# Mutating a minibinder against a Streptomyces ferric iron reductase

The starting design is an 82-residue minibinder with four helices, modelled against a ferric iron reductase from Streptomyces, possibly just one domain of it.

Target sequence: MSGGAGPAAEVDAIGGFFALRTGTQHTVPADGPAATLAAVYAGDDGPLDRRIDRVAARLGIEERRVAASIAHLGLAARLWSVALGHAALHGTLPALHPADLRWSPDHSSPDDLLLTDPHSLPASVETIRRTVQDGHLVPLAAALRRSTRISPGLLRGNAGSALAGAS

Starting binder: SRLALLRELLRELFPEIGGPVPPGQAEPLAEAQVRELRSSDDPVTEAEARVFAVSFIQVFRRKPSQFERLIRAAARLDRREQ

Here is the predicted structure of the unmutated complex.
Amino acid sequence: MSGGAGPAAEVDAIGGFFALRTGTQHTVPADGPAATLAAVYAGDDGPLDRRIDRVAARLGIEERRVAASIAHLGLAARLWSVALGHAALHGTLPALHPADLRWSPDHSSPDDLLLTDPHSLPASVETIRRTVQDGHLVPLAAALRRSTRISPGLLRGNAGSALAGAS
Amino acid sequence: SRLALLRELLRELFPEIGGPVPPGQAEPLAEAQVRELRSSDDPVTEAEARVFAVSFIQVFRRKPSQFERLIRAAARLDRREQ
Repeated sequence: MSGGAGPAAEVDAIGGFFALRTGTQHTVPADGPAATLAAVYAGDDGPLDRRIDRVAARLGIEERRVAASIAHLGLAARLWSVALGHAALHGTLPALHPADLRWSPDHSSPDDLLLTDPHSLPASVETIRRTVQDGHLVPLAAALRRSTRISPGLLRGNAGSALAGAS
Repeated sequence: SRLALLRELLRELFPEIGGPVPPGQAEPLAEAQVRELRSSDDPVTEAEARVFAVSFIQVFRRKPSQFERLIRAAARLDRREQ
């Protein structure tokens, strides 16, 4: 009989931006998330354009830089939340390599991200910074600038504000 | 403890993630971002900058709930392992 929820179940139970679906590449459904984040960062603008269009339509705006900024805040917050939640509750960090993270711009958490080759890394400040900031947010900013010509200053300010909130 | 680790992570990663935003401080942050949108060679219209500012502030309000949930979960696990 199960003894109770472990740390992984506790992170998923928080829900929202903290939940992370996992699987293996051999079990990924045929209709799963459209592309890896590595493909997005390497130049596949389709998923980002789809997300930006969805945000723009919901807000009733034509300025794609505004919609892109909002999409950036959301994905940045999502990635930081997964990393911080697992590190704090597990003491380890899932290996969130862009090539192993499939992202669907048409879905909300937890159905928006799938980690296809889950394994653990040590939960240190430096590993989290390398994983999230260097591995994701730097190339995400570059991809958004290619797609929308949004200013780098706006994206830097967004990154430093992505998780900020009132207590 | 998990709470101690979480506190350390938030402190050490502050330059990248920021900290909790006290009541009344989300508007100055939104204003700084609006200035970025409005000061370029191709500025965003005033109406769309206003839509951005509202949306930006709303993101801040959602995040305190998620941080609070994480803090509570860490505290529960700490108590379980004493």

The binder's first helix lies along the target's Trp80, Leu84, Val125 and Arg129. Its second meets the target's Leu154, its third the target's Val66 and Ser161, and its fourth the target's Ile14 and Phe18. Every structure and binding effect here is computed, and none is measured.

Each mutant is compared with the reference, the best design so far, beginning with the starting design. All mutations are in the binder.

## Aspartate in place of Leu29, histidine in place of Arg80

Leu29 grazes the target's Ser161, and Arg80 forms a salt bridge with the target's Glu10. Does this mutant gain or lose predicted affinity?

It loses a great deal, and the model cannot place it with confidence. Histidine is shorter than arginine and mostly uncharged, while aspartate puts a charge at a hydrophobic position. Either could be responsible.

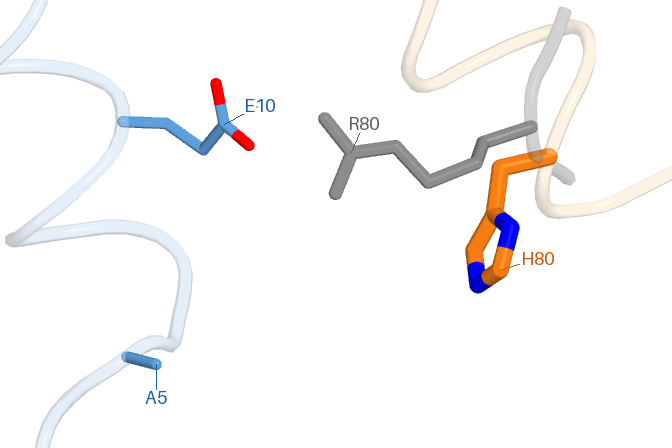
Histidine in place of Arg80 near the target's Ala5 and Glu10, with the old side chain gray, the new one orange and target residues blue. The close-ups each come from a single predicted structure, whose polar contacts are dashed; the discussion ignores those that don't recur across predictions.

## Valine in place of Leu10

Leu10, in the first helix, only brushes the target's Leu84. Which is predicted to bind more tightly, mutant or reference?

The reference is. Val10 has no lasting target contact, and the binder's fourth helix loses three interactions. Valine is shorter and less suited to helices, so it may support the fold less well.

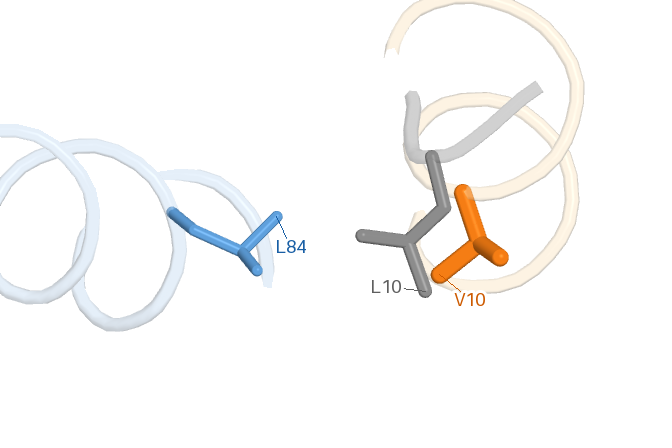
Valine in place of Leu10, beside the target's Leu84.

## Tyrosine in place of Gln33, tryptophan in place of Lys63

Gln33, in the second helix, hydrogen-bonds to the target's Asn158 and Leu154 backbone. Lys63, in a loop, has no stable contact. Would this be a stronger or weaker candidate?

Much weaker, the prediction suggests. Yet Tyr33 makes hydrogen bonds of its own, and Trp63 rests on the target's Phe17, Phe18 and Ser81. These contacts do not explain the decline.

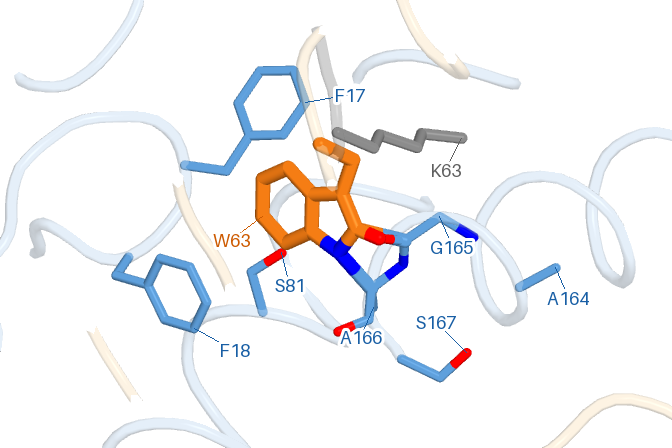
Tryptophan in place of Lys63, with the target's Phe17, Phe18, Ser81 and Ala164 through Ser167.

## Alanine in place of Val44, threonine in place of Val59

Val44, in a loop, leans on the target's Glu63, and Val59, in the third helix, skims the target's Leu73. How does the mutant's expected affinity compare?

It falls short of the reference. Ala44 only grazes the target's Arg65, while Thr59 keeps the light touch on Leu73. Both mutations remove hydrophobic surface, a plausible cost.

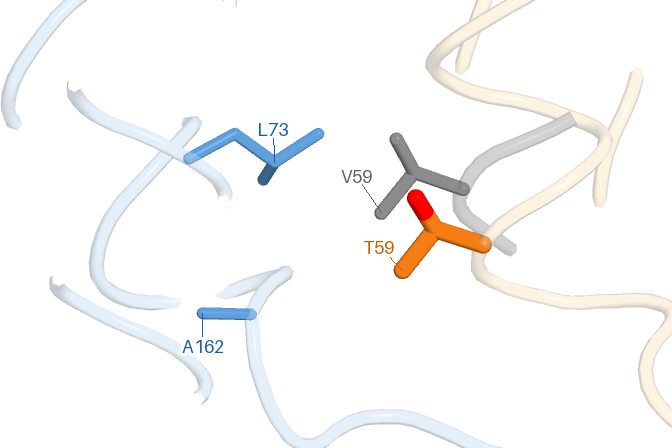
Threonine in place of Val59, near the target's Leu73 and Ala162.

## Threonine in place of Glu12

Glu12, in the first helix, lies against the target's Val125, and its backbone hydrogen-bonds to the target's Arg129. Is the mutant a stronger binder?

No, it is predicted to be far weaker. Thr12 still meets Val125, but the binder shifts, and its Arg2 and Leu6 leave the target's Leu89 and Ala88. A branched side chain may disturb this helix.

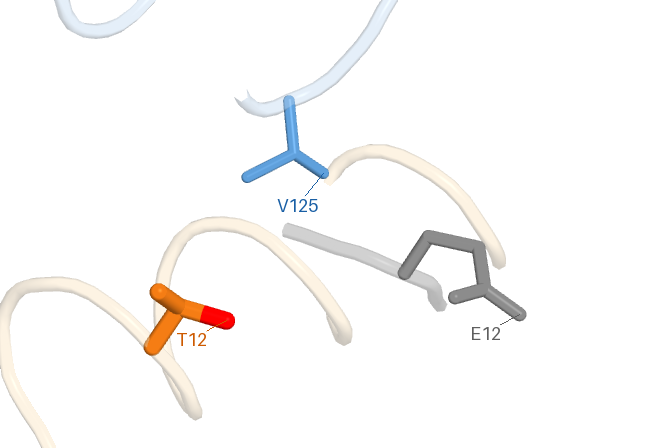
Threonine in place of Glu12 by the target's Val125, with the old binder laid onto the new pose.

## Glutamate in place of Lys63

This reverses the charge of a loop residue that has no settled partner on the target. Does predicted affinity rise or fall?

It falls. Glu63 reaches the target's Phe17 and Gly165, but the binder's Phe67 and Ala73 lose their hold on the target's Leu163 and Ile14. Drawing this loop toward the target may unsettle the following helix.

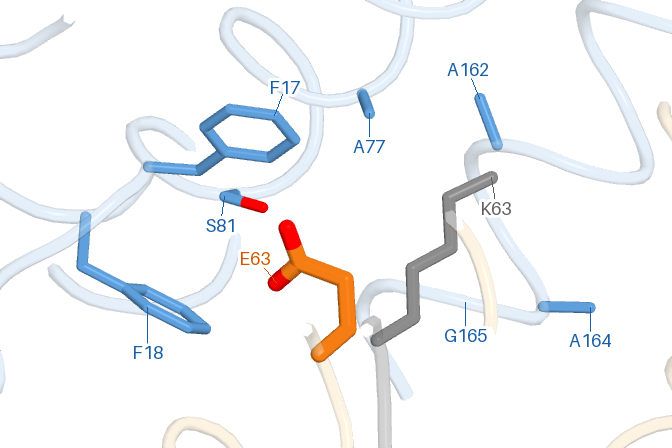
Glutamate in place of Lys63, with target residues including Phe17, Phe18 and Gly165.

## Leucine in place of Phe14

Phe14, in the first helix, makes no sustained target contact. Which binds more tightly in the model, mutant or reference?

The mutant does, and it becomes the reference. Leu14 has no steady contact either, and the salt bridge from the binder's Arg80 disappears, so the interface offers no explanation. Leucine may fit better within the binder itself.

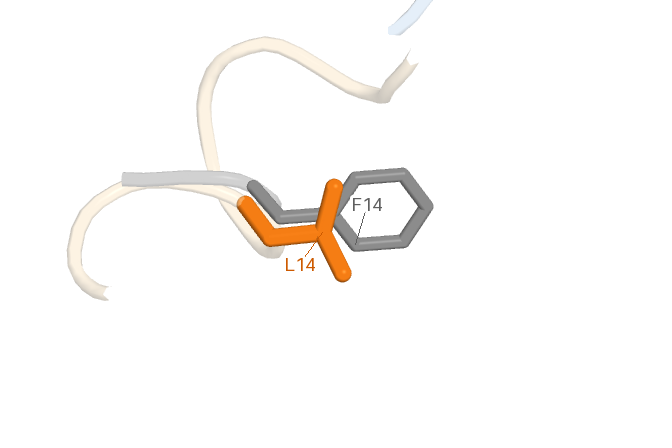
Leucine in place of Phe14, with no target residue close enough to draw.

## Leucine in place of Glu36, aspartate in place of Ser65

Glu36, in the second helix, hydrogen-bonds to the target's Ser151 and touches its Gly153 and Leu154. Ser65, in a loop, hydrogen-bonds to the target's Ala166 backbone. Do these mutations make a stronger or weaker candidate?

A far weaker one, by prediction, with no reliable pose. Leucine's side chain cannot hydrogen-bond, and aspartate cannot donate a bond as serine does, so either loss may matter.

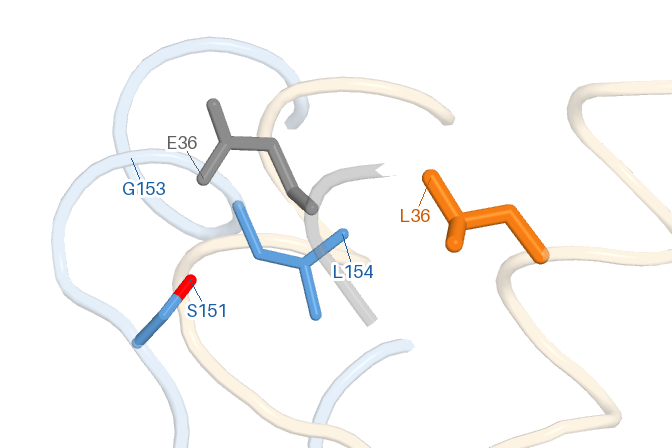
Leucine in place of Glu36 near the target's Ser151, Gly153 and Leu154, with the mutant laid onto the earlier pose.

## Alanine in place of Leu37

Leu37, in the second helix, sits against the target's Val66 and Leu154. Where does this mutant stand in predicted affinity?

Far below the reference. Ala37 keeps only Leu154, and the binder's Gln33 and Glu36 each lose an interaction with that residue. Leucine's bulk probably bridges the two hydrophobic side chains and steadies its neighbours.

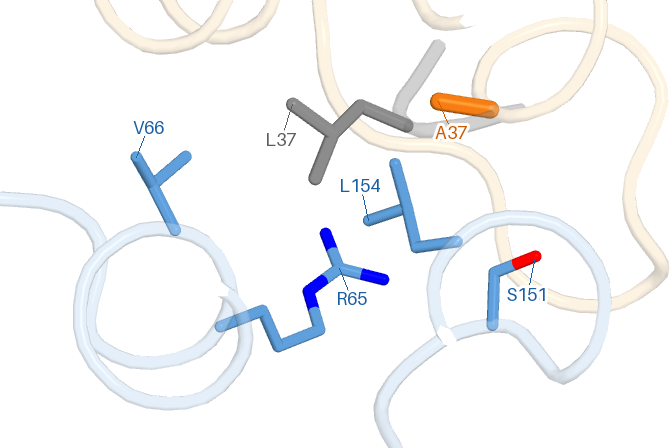
Alanine in place of Leu37, among the target's Arg65, Val66, Ser151 and Leu154.

## Aspartate in place of Glu16

Glu16, in the first helix, lies against the target's Trp80, Arg129 and Gln133 and forms a salt bridge with Arg129. Is the mutant expected to bind more strongly?

No, much more weakly. Asp16 retains the salt bridge but none of the packing. Charge alone seems insufficient here, and glutamate's extra methylene probably supplies the needed reach.

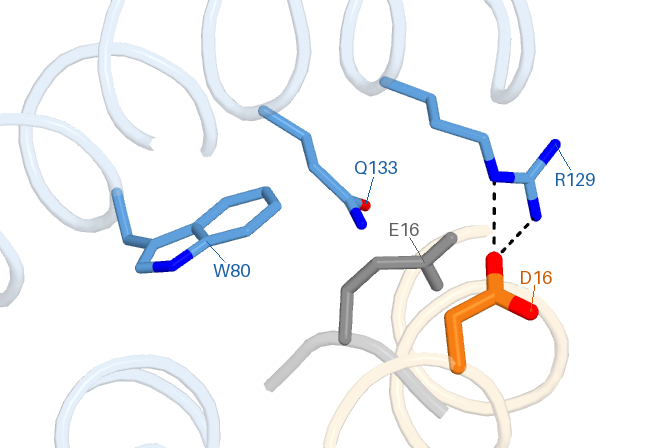
Aspartate in place of Glu16, with the target's Trp80, Arg129 and Gln133.

## Phenylalanine in place of Leu5, methionine in place of Phe56

Leu5, in the first helix, skims the target's Ala87, Ala88 and Gly91. Phe56, in the third, contacts the target's Leu73 and Ser161. Is predicted affinity gained or lost?

It is gained, and both mutations join Leu14 in the new reference. Phe5 settles on the target's Ala87 and Ala123, Met56 keeps Leu73, and the binder's Asp42 adds a salt bridge to the target's Arg65. The ring may cover the small alanines better, or flexible methionine may ease the fit; their effects cannot be separated.

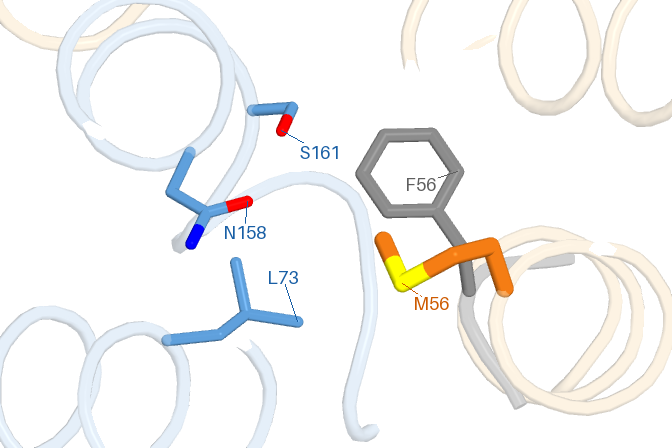
Methionine in place of Phe56, near the target's Leu73, Asn158 and Ser161.

## Leucine in place of Lys63

In this reference, Lys63 just brushes the target's Ser167. Which should bind more tightly, mutant or reference?

The prediction favors the reference. Leu63 merely grazes the target's Ala164, while the binder's Leu37 loses its packing and its Asp42 loses a salt bridge. No replacement tried here has helped, so lysine may suit this loop for reasons beyond direct contact.

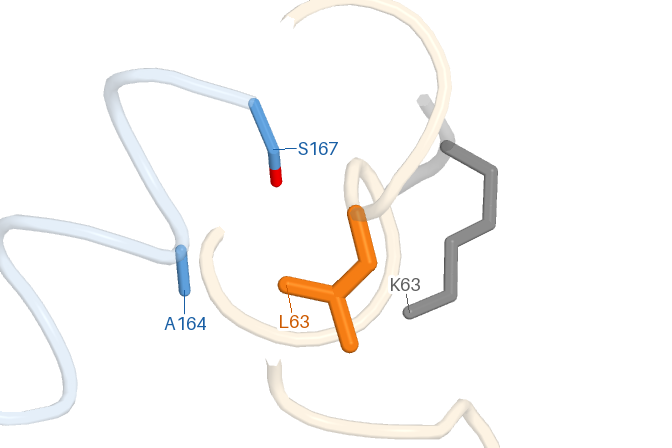
Leucine in place of Lys63, near the target's Ala164 and Ser167.

## Tryptophan in place of Leu9

Leu9, in the first helix, nestles against the target's Leu84 and Ile128. Would the mutant be a stronger or weaker candidate?

Weaker, the model suggests. Trp9 spreads over the target's Ala87, Ala88, Ala123 through Val125 and Ile128, but loses Leu84, and the binder's Phe5 loses Ala123. The large ring may compete with Phe5 for room.

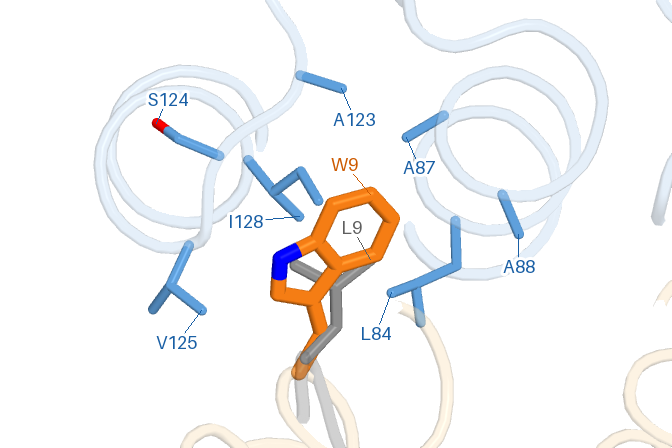
Tryptophan in place of Leu9, with target residues including Leu84, Ala87, Ala123 and Ile128.

## Methionine in place of Gly19

Gly19, in the loop after the first helix, lightly touches the target's Ala164. How does the mutant compare in predicted affinity?

It trails the reference by a wide margin and has no trustworthy pose. The loop may need backbone angles that favor glycine, or may lack room for a side chain.

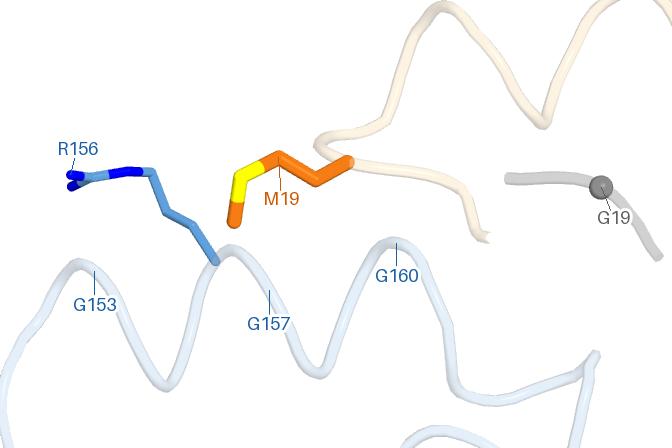
Methionine in place of Gly19 near the target's Gly153, Arg156, Gly157 and Gly160, with the mutant laid onto the earlier pose.

## Proline in place of Phe5

Phe5, early in the first helix, covers the target's Ala87 and Ala123. Is this mutant a stronger binder?

No, it is modelled as far weaker. Pro5 holds no steady contact, and the binder adopts a different pose. Proline removes the aromatic surface and, lacking a backbone NH, probably distorts the helix.

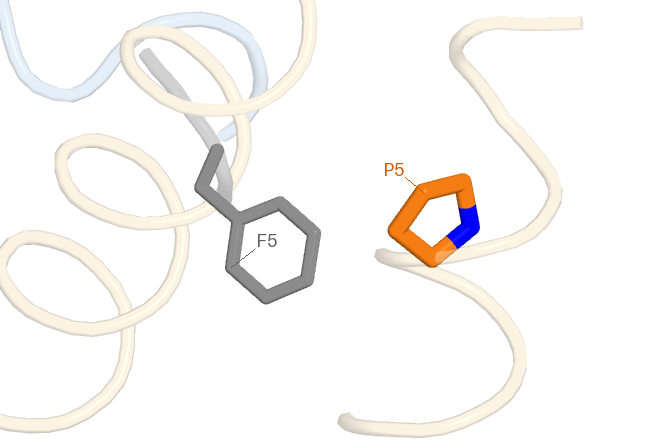
Proline in place of Phe5, with the old binder laid onto the new pose and no target residue close enough to draw.

## Threonine in place of Leu70

Leu70, in the fourth helix, presses on the target's Phe18 and Leu84. Does the mutant gain or lose expected affinity?

It loses heavily. Thr70 reaches only Phe18, and the binder's Phe67 and Arg69 lose their links to the target's Ala164 and Ile14. Threonine is probably too short and polar for this hydrophobic patch.

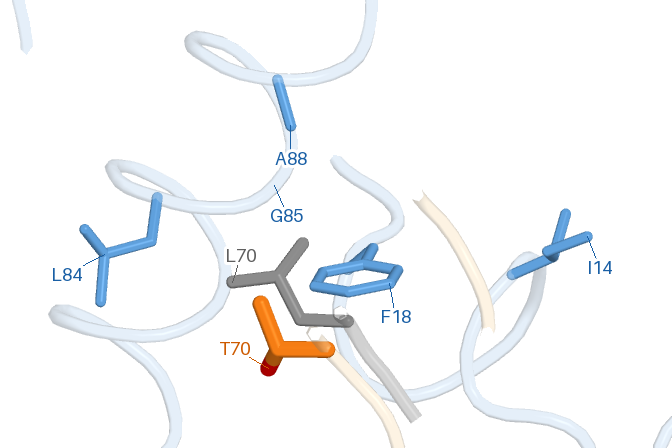
Threonine in place of Leu70, with target residues including Ile14, Phe18 and Leu84.

## Tryptophan in place of Leu9, alanine in place of Glu48

Leu9 contacts the target's Leu84 and Ile128. Glu48, in the third helix, touches the target's Glu63 and lies near its Glu62, all negatively charged. Which is predicted to bind more tightly, mutant or reference?

The reference, by far, and the mutant's pose is uncertain. Trp9 alone costs less, so Ala48 seems to add harm in this pairing despite removing a like charge. Glu48's packing may outweigh the repulsion.

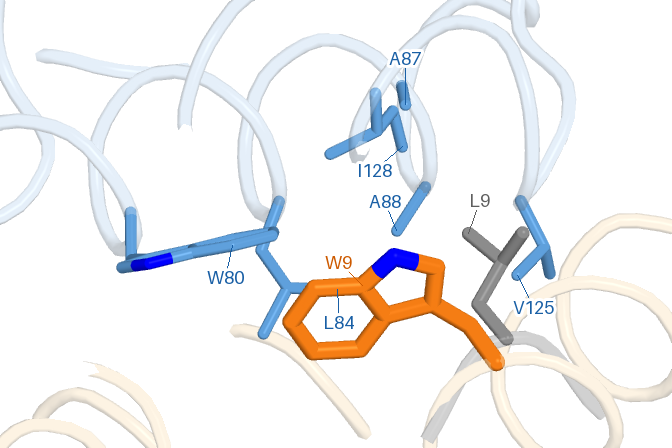
Tryptophan in place of Leu9, with target residues including Trp80, Leu84 and Ile128.

## Leucine in place of Phe60, glutamate in place of Arg62

Phe60, in the third helix, rests on the target's Ser161, and Arg62, in the next loop, on the target's Ala166. Is this a stronger or weaker candidate?

Much weaker, according to the prediction. Leu60 keeps Ser161, but Glu62 has no stable partner, and the binder's Gln66 and Phe67 lose packing on the target's Leu163 and Ala164. Either the smaller side chain or the reversed charge could loosen this region.

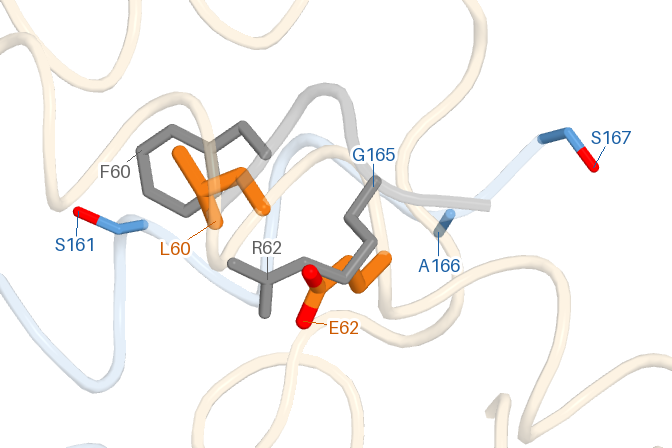
Leucine in place of Phe60 and glutamate in place of Arg62, near the target's Ser161 and Gly165 through Ser167.

## What the predictions favor

The best design carries phenylalanine in place of Leu5, leucine in place of Phe14 and methionine in place of Phe56. It is predicted to bind far better than the start, with a confidently modelled interface.

Final binder: SRLAFLRELLRELLPEIGGPVPPGQAEPLAEAQVRELRSSDDPVTEAEARVFAVSMIQVFRRKPSQFERLIRAAARLDRREQ

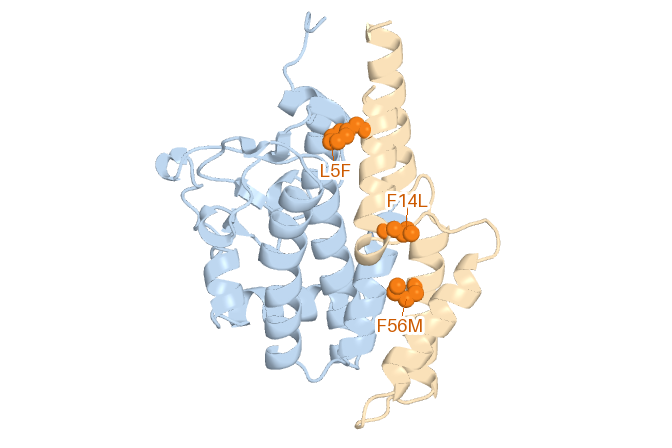
The whole final complex, with the target pale blue, the binder pale orange and side chains that differ from the start as orange spheres.

The predictions favor hydrophobic side chains of well-matched size. On the binder, that means Leu9 against the target's Leu84 and Ile128, Leu37 against its Val66 and Leu154, and Leu70 against its Phe18 and Leu84. Phe5, over the target's Ala87 and Ala123, and Met56, on its Leu73, are favored as a pair.

Among the binder's polar residues, Glu16 appears to need both its charge and its length to engage the target's Arg129 and Trp80. Gln33 and Asp42 also link to the target's Asn158 and Arg65, though neither is tested alone. Binder positions with little target contact matter too, with Leu10, Leu14, Gly19 and Lys63 all preferred over the alternatives tried.

The predictions argue against proline at binder position 5, branched residues at 10 and 12, tryptophan at 9, and shorter side chains at 16, 37 and 70. Extra contacts alone are a poor guide, since several mutants add them and still lose predicted affinity.